# Side-chain replacements in a minibinder for a plant SCP2 domain

The surface covered by this binder belongs to an SCP2 domain-containing protein from flowering plants (Mesangiospermae). It runs from a largely helical patch of nonpolar side chains, across neighboring strands, to a loop rich in charged residues. The binder is a helical protein of 80 residues that faces this surface with its first, second and fourth helices.

Target sequence: MATVQLKSDFIFELLKRFLQTDEGIAVKNKVNLVYQFNLAPEKIGKDEVSYTIDLKKGEVIKGPYEGGKPDTTFTLRDEDFVKLADGKLNPQIAFMRGALKIKGSLSAAQKFTPDIFPKRPKL

Starting binder sequence: SIDDYSEEELLKALFSNSRLIEFLMKVNEGGHEGTDAEFEEILAEAKNLSPEQRKMFREAFKKFRKEGREYKKLWEELAQ

Co-folded model of the target and the binder:
């Protein structure tokens, strides 16, 4: 089976490393929820690749959450996830325009803020 | 259509009523088959919405319900 490559793959790797830092651990303890992202390479509903962000355990896994139902599942295009992580796409606007599907708890969805994404270092 | 509204208009509507947003979320992801009567009841109970915001939510409901039905059908096919 061919491995699907996403533009977002590196962002999830950076997040995985961030969650091992003191700042990342503080964020995971504050949020303490499980999120799943379904990323479509081109069109929502086709060839979606899942990532799990488990902020209870501090884990990022390529694949759907296998411990039950995530608190929130986000579904969007891979390219739009990159924009969201870069701060170039407002998730609230994306939802209202149909670029982002949200399943599960609204309160959990609102806790997934830009602070969860590692900021680019500046020197 | 919903694409014709500015970001400011969309954000104002989004912060106006969480019950409407929760309903639209469920309909858009396909987990809830929202009826017109159910939507209009929730919309009527939403206070302090302008006529333009009410029109925006009606447009969103129609779009989201259609997209939710299509998405649910795709997932049901994959589960076979």

All structures and binding effects described here are predicted by computation, not measured. Each mutant is compared with the parent sequence, meaning the best design up to that point. Residues belong to the binder unless identified as the target's.

## 1. Tryptophan in place of Glu7

Tryptophan in place of Glu7 is predicted to destabilize the complex severely. In the parent sequence, this helix 1 glutamate rests against target Ile93. The mutant cannot be placed reliably on the target, so its contacts are unknown, but the indole ring may be too bulky for the site. Glu7 stays.

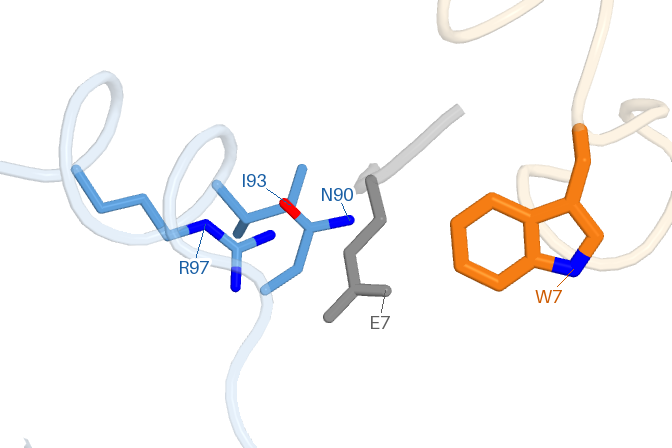
Tryptophan (orange) in place of Glu7 (gray), overlaid on the parent's pose, with target Asn90, Ile93 and Arg97 in blue. Only one of the repeated predictions is pictured each time, with dashes for its possible hydrogen bonds; the text counts only contacts that most of the models share.

## 2. Arginine in place of Met25, threonine in place of Lys63

With arginine at 25 and threonine at 63, the mutant underperforms badly in silico and is discarded. Met25 in helix 2 normally lies against target Phe95, Ile102 and Leu106, while Lys63 in helix 4 hydrogen-bonds to the backbone of target Arg97. The mutant yields no dependable model of the complex. Putting a charge among nonpolar side chains is a plausible cause, although the two replacements are not tested separately.

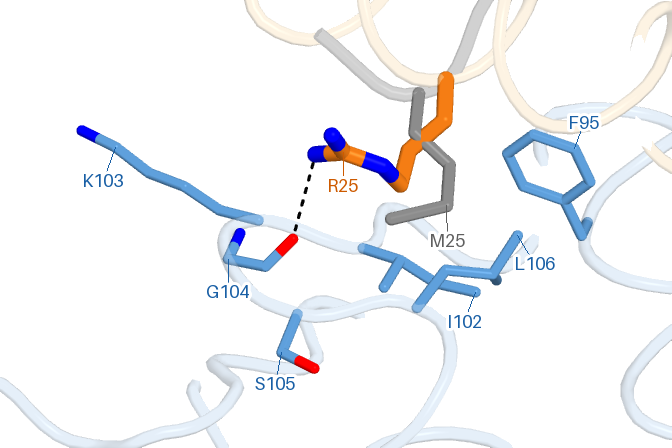
Arginine in place of Met25, with target Phe95, Ile102 and Leu106.

## 3. Lysine in place of Trp75

Lysine in place of Trp75 is predicted to stabilize the complex greatly. The tryptophan, in helix 4, only grazes target Asn38 and Glu48, whereas lysine forms a salt bridge with that glutamate. Elsewhere, Phe57 gains contact with target Met96. The benefit probably comes from exchanging an underused ring for a complementary charge. This mutant becomes the parent sequence.

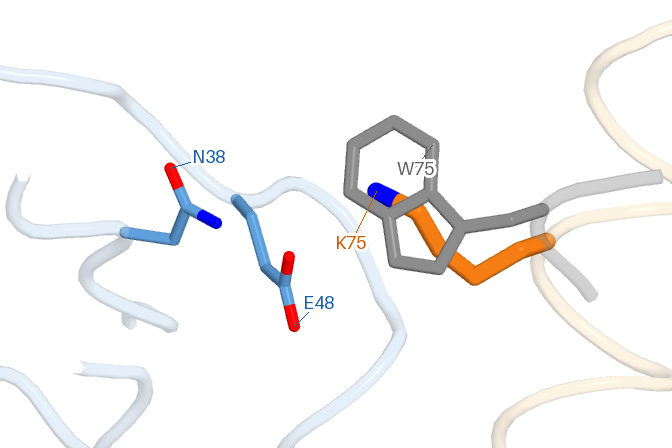
Lysine in place of Trp75, with target Asn38 and Glu48.

## 4. Tryptophan in place of Glu7, histidine in place of Lys75

Combining tryptophan at 7 with histidine at 75 is predicted to be very damaging, and neither is kept. No trustworthy bound arrangement emerges, as with Trp7 alone. Histidine, mostly uncharged at neutral pH, should be a poorer partner than lysine for target Glu48, but its share of the loss is unknown.

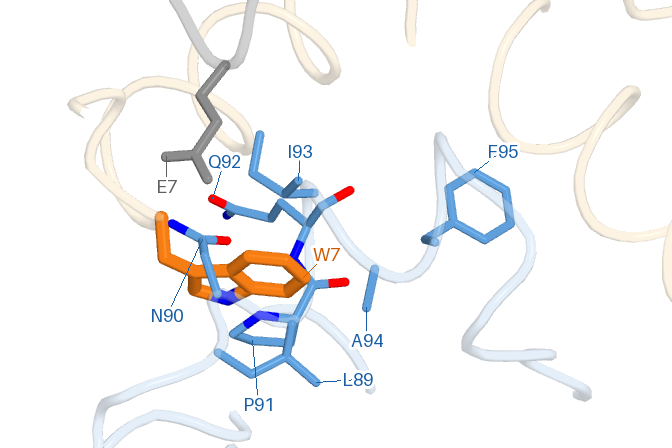
Tryptophan in place of Glu7, overlaid on the parent's pose, with target Leu89 through Phe95.

## 5. Tyrosine in place of Leu11

Tyrosine in place of Leu11 is predicted to be harmless but brings no gain. The helix 1 leucine touches target Gln92 and Ile93, and tyrosine retains only the isoleucine contact. That nonpolar contact may be all this position needs. Leu11 remains.

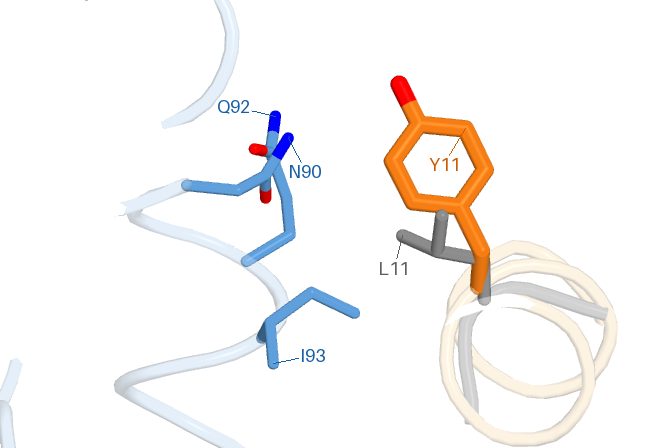
Tyrosine in place of Leu11, with target Asn90, Gln92 and Ile93.

## 6. Threonine in place of Glu29, glutamate in place of Leu78

The mutant carrying threonine at 29 and glutamate at 78 outperforms the parent sequence in silico. Thr29 in helix 2 leans on target Lys103, as the glutamate did. In helix 4, Leu78 hardly reaches target Gly45, whereas Glu78 hydrogen-bonds to the backbone of target Asp47, despite approaching that residue's negative charge. Lys75 also settles against target Gly45.

A polar side chain may suit the edge of this loop better than leucine, but neither replacement can be credited alone. Both are carried forward.

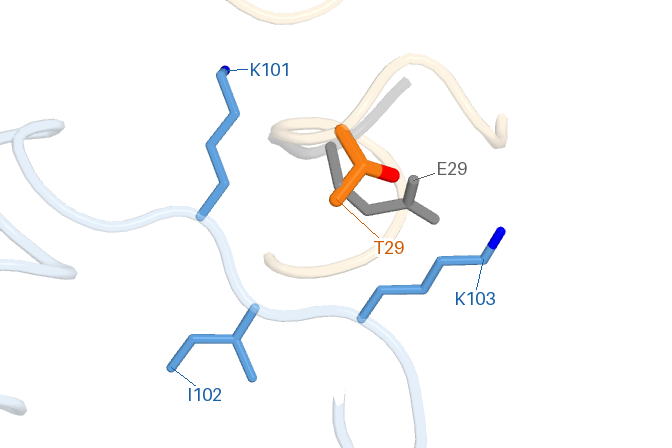
Threonine in place of Glu29, with target Lys101, Ile102 and Lys103.

## 7. Tyrosine in place of Leu14

Tyrosine in place of Leu14 is predicted to be advantageous. From helix 1, it keeps leucine's contacts with target Gln92 and Met96 and also reaches target Phe95, while Phe64 gains contact with target Gly98. In exchange, Ile2 and Phe57 leave target Met96, and Tyr5 loses its backbone hydrogen bond to target Arg97. A flat ring may cover this patch better than a branched chain does. Tyr14 joins the parent sequence.

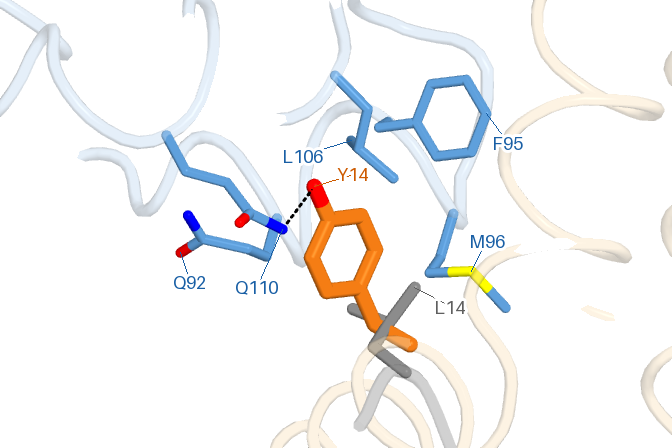
Tyrosine in place of Leu14, with target Gln92, Phe95 and Met96.

## 8. Isoleucine in place of Phe64

Isoleucine at 64 is predicted to be tolerated, with no net change. Phe64 in helix 4 lies against target Phe95, Met96 and Gly98, which the smaller isoleucine only brushes. Leu10 also loses target Met96. New contacts may compensate: Tyr5 regains its hydrogen bond, and Asn28 meets target Lys101 and bonds to the backbone of target Ile102. Phe64 is retained.

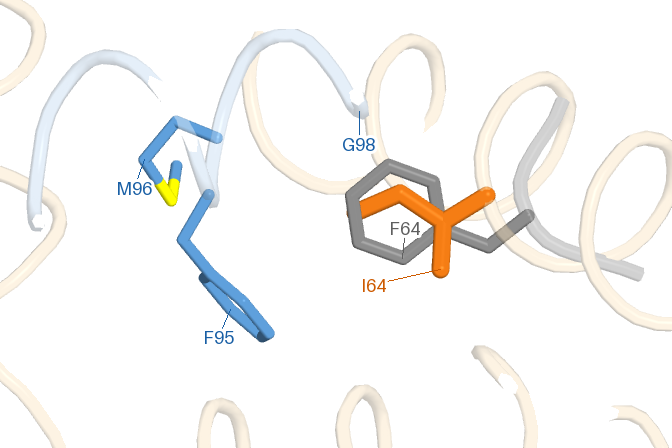
Isoleucine in place of Phe64, with target Phe95, Met96 and Gly98.

## 9. Tryptophan in place of Tyr14

With tryptophan at 14, the mutant roughly matches the parent sequence in silico. The larger ring keeps tyrosine's contacts and extends to target Ile102 and Leu106, but Phe15 loses target Gln92 and Phe64 loses target Gly98. Gains and losses appear to cancel, and tyrosine stays.

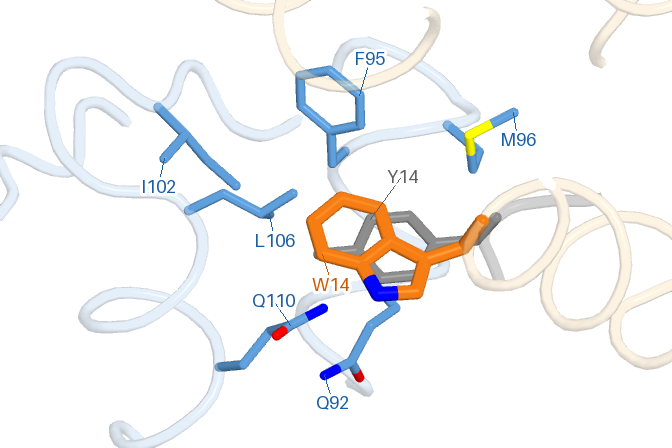
Tryptophan in place of Tyr14, with target Gln92, Phe95, Met96, Ile102 and Leu106.

## 10. Valine in place of Glu7

Valine in place of Glu7 is predicted to be neutral and is not adopted. Like glutamate, it rests on target Ile93. The charge therefore seems dispensable, which supports bulk as the explanation for the tryptophan result at this position.

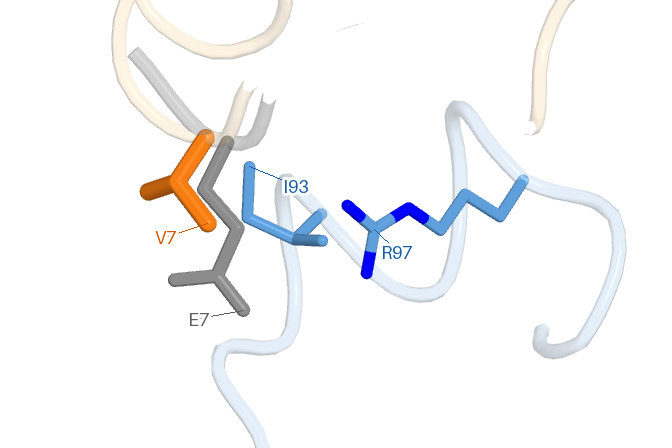
Valine in place of Glu7, with target Ile93 and Arg97.

## 11. Histidine in place of Tyr14

Histidine at 14 is predicted neither to stabilize nor to destabilize the complex. Its smaller ring holds target Gln92 and Met96 but loses target Phe95. Reaching that phenylalanine is thus unlikely to be the whole reason for tyrosine's advantage over leucine. The parent sequence is unchanged.

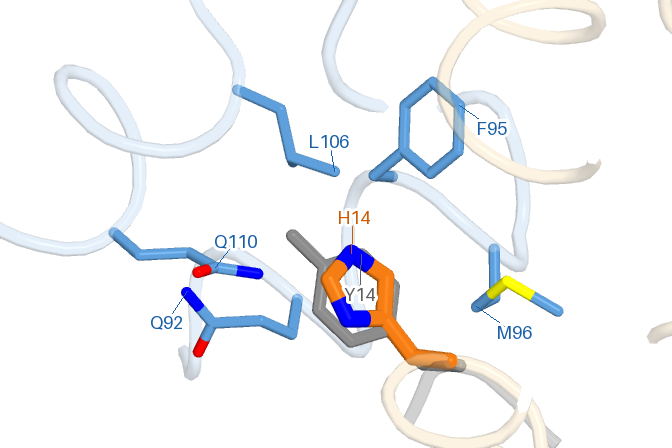
Histidine in place of Tyr14, with target Gln92, Phe95 and Met96.

## 12. Alanine in place of Phe15

Alanine in place of Phe15 is predicted to be harmless. The helix 1 phenylalanine touches target Gln92, while alanine makes no lasting contact, suggesting that this ring contributes little. With nothing gained, Phe15 remains.

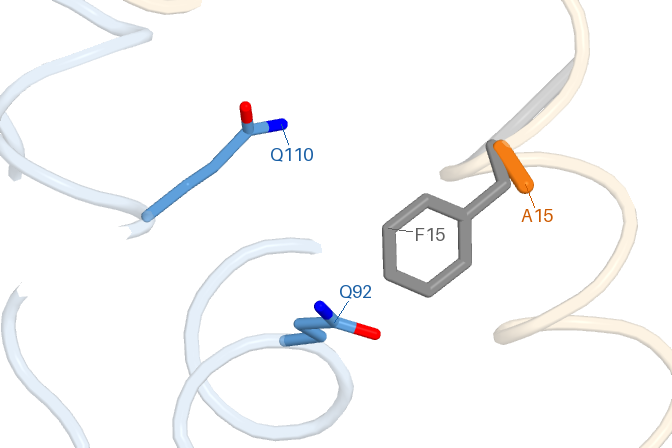
Alanine in place of Phe15, with target Gln92 and Gln110.

## 13. Alanine in place of Ile21, glutamate in place of Leu74

Together, alanine at 21 and glutamate at 74 are predicted to be harmful. Ile21 in helix 2 fits against target Phe95 and Leu106, which alanine scarcely reaches. Glu74 in helix 4 preserves leucine's contacts with target Gly45 and Lys46 and adds a salt bridge to that lysine, but the bridge from Glu70 to target Lys43 disappears.

Lost nonpolar packing may outweigh the gains, which include new contacts from Asn28 and Thr29 to target Lys101. The individual effects cannot be separated, and both replacements are dropped.

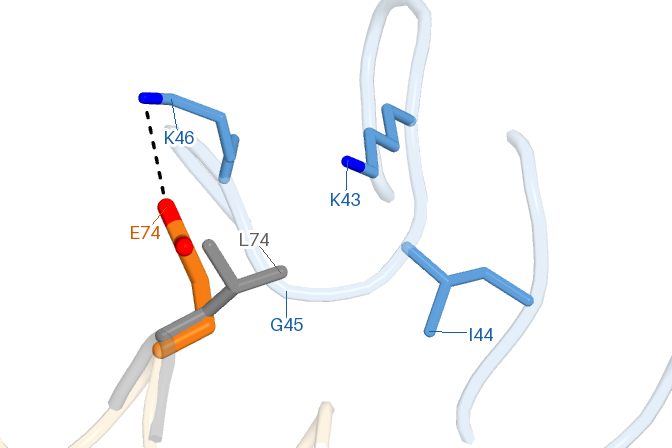
Glutamate in place of Leu74, with target Lys43 through Lys46.

## 14. Phenylalanine in place of Tyr14

Phenylalanine at 14 is predicted to be tolerated without improvement. It covers target Gln92, Phe95 and Met96 just as tyrosine does, implying that the hydroxyl group matters little. The parent sequence keeps Tyr14.

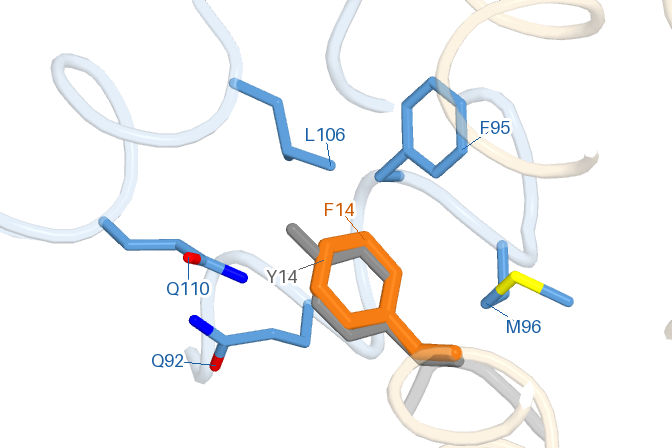
Phenylalanine in place of Tyr14, with target Gln92, Phe95 and Met96.

## 15. Glutamate in place of Tyr14

Glutamate in place of Tyr14 is predicted to destabilize the complex and is rejected. The ring's contacts with target Gln92, Phe95 and Met96 vanish, and glutamate finds no steady partner, probably because a carboxylate prefers water to this mostly nonpolar patch. Ile2 and Ala13 now touch target Met96 and Tyr5 bonds to target Arg97, apparently without making up the loss.

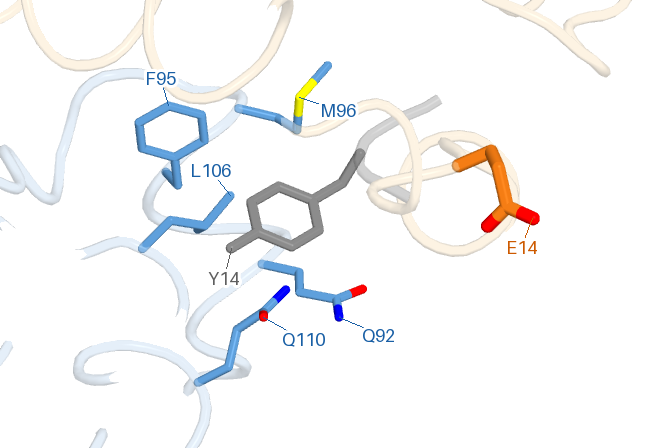
Glutamate in place of Tyr14, with target Gln92, Phe95 and Met96.

## 16. Aspartate in place of Glu7, serine in place of Thr29

Aspartate at 7 and serine at 29 leave performance in silico about level, so neither is kept. Asp7 still touches target Ile93 and adds a salt bridge to target Arg97. Thr29 only skims target Lys101 through Lys103 in the current parent, and serine does likewise. Tyr5 regains its hydrogen bond while Phe64 loses target Gly98. An added salt bridge evidently does not guarantee a better prediction.

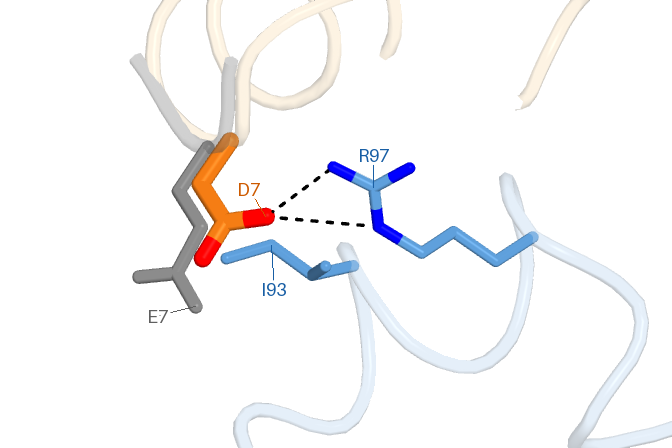
Aspartate in place of Glu7, with target Ile93 and Arg97.

## 17. Proline in place of Ser18

Proline in place of Ser18 is predicted to be harmless, though no better. Both residues make only glancing contact with target Leu106. Proline often disrupts helices, but it may be accommodated here because the position lies near the start of helix 2. Ser18 stays.

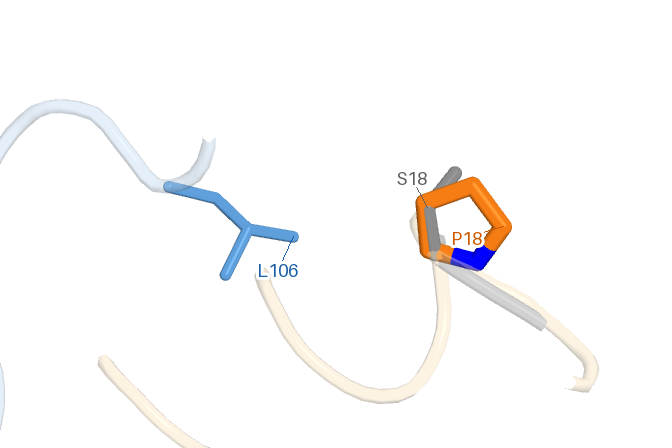
Proline in place of Ser18, with target Leu106.

## 18. Glutamate in place of Phe64, phenylalanine in place of Glu70

With glutamate at 64 and phenylalanine at 70, both in helix 4, the mutant underperforms in silico. Glu64 largely withdraws from target Phe95, Met96 and Gly98, and Phe70 touches target Lys43 without the former salt bridge. Elsewhere, Asn28 meets target Lys101 and Lys63 bonds to the backbone of target Arg97.

Isoleucine at 64 loses similar packing without penalty, so the likelier causes are the charge beside a nonpolar patch, the missing salt bridge, or both. Neither replacement is kept.

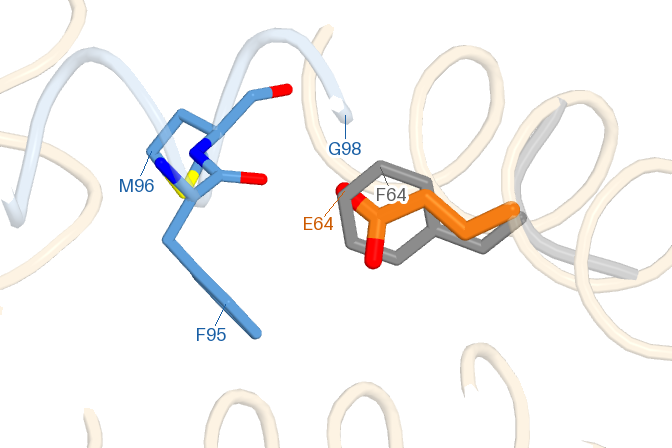
Glutamate in place of Phe64, with target Phe95, Met96 and Gly98.

## What this target wants from a binder

The best design is mutant 7, which carries Tyr14, Thr29, Lys75 and Glu78. It far outperforms the starting sequence in silico, and its interface is modelled with confidence.

Final binder sequence: SIDDYSEEELLKAYFSNSRLIEFLMKVNTGGHEGTDAEFEEILAEAKNLSPEQRKMFREAFKKFRKEGREYKKLKEEEAQ

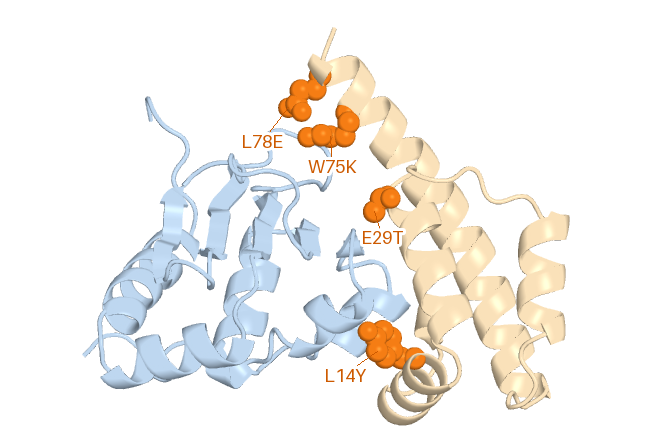
The final complex, with the target in pale blue, the binder in pale orange and the side chains that differ from the start as orange spheres.

Over target Phe95, Met96, Ile102 and Leu106, the predictions favor uncharged, largely nonpolar side chains. Position 14 does best with an aromatic ring, and tyrosine, phenylalanine, tryptophan and histidine serve about equally. Ile21 and Met25 appear worth preserving, although the evidence comes from double mutants, and position 64 accepts phenylalanine or isoleucine.

At the target's charged loop, the clearest predicted preference is for lysine at 75, opposite target Glu48. Glu70 pairs with target Lys43, and Tyr71, never varied, lies along the loop and hydrogen-bonds to target Glu48. Thr29 and Glu78 are supported only as a pair.

Positions 11, 15 and 18 tolerate the replacements tried. The predictions argue against tryptophan at 7 and glutamate at 14 and, less certainly, against shrinking Ile21 or placing a charge at 25 or 64.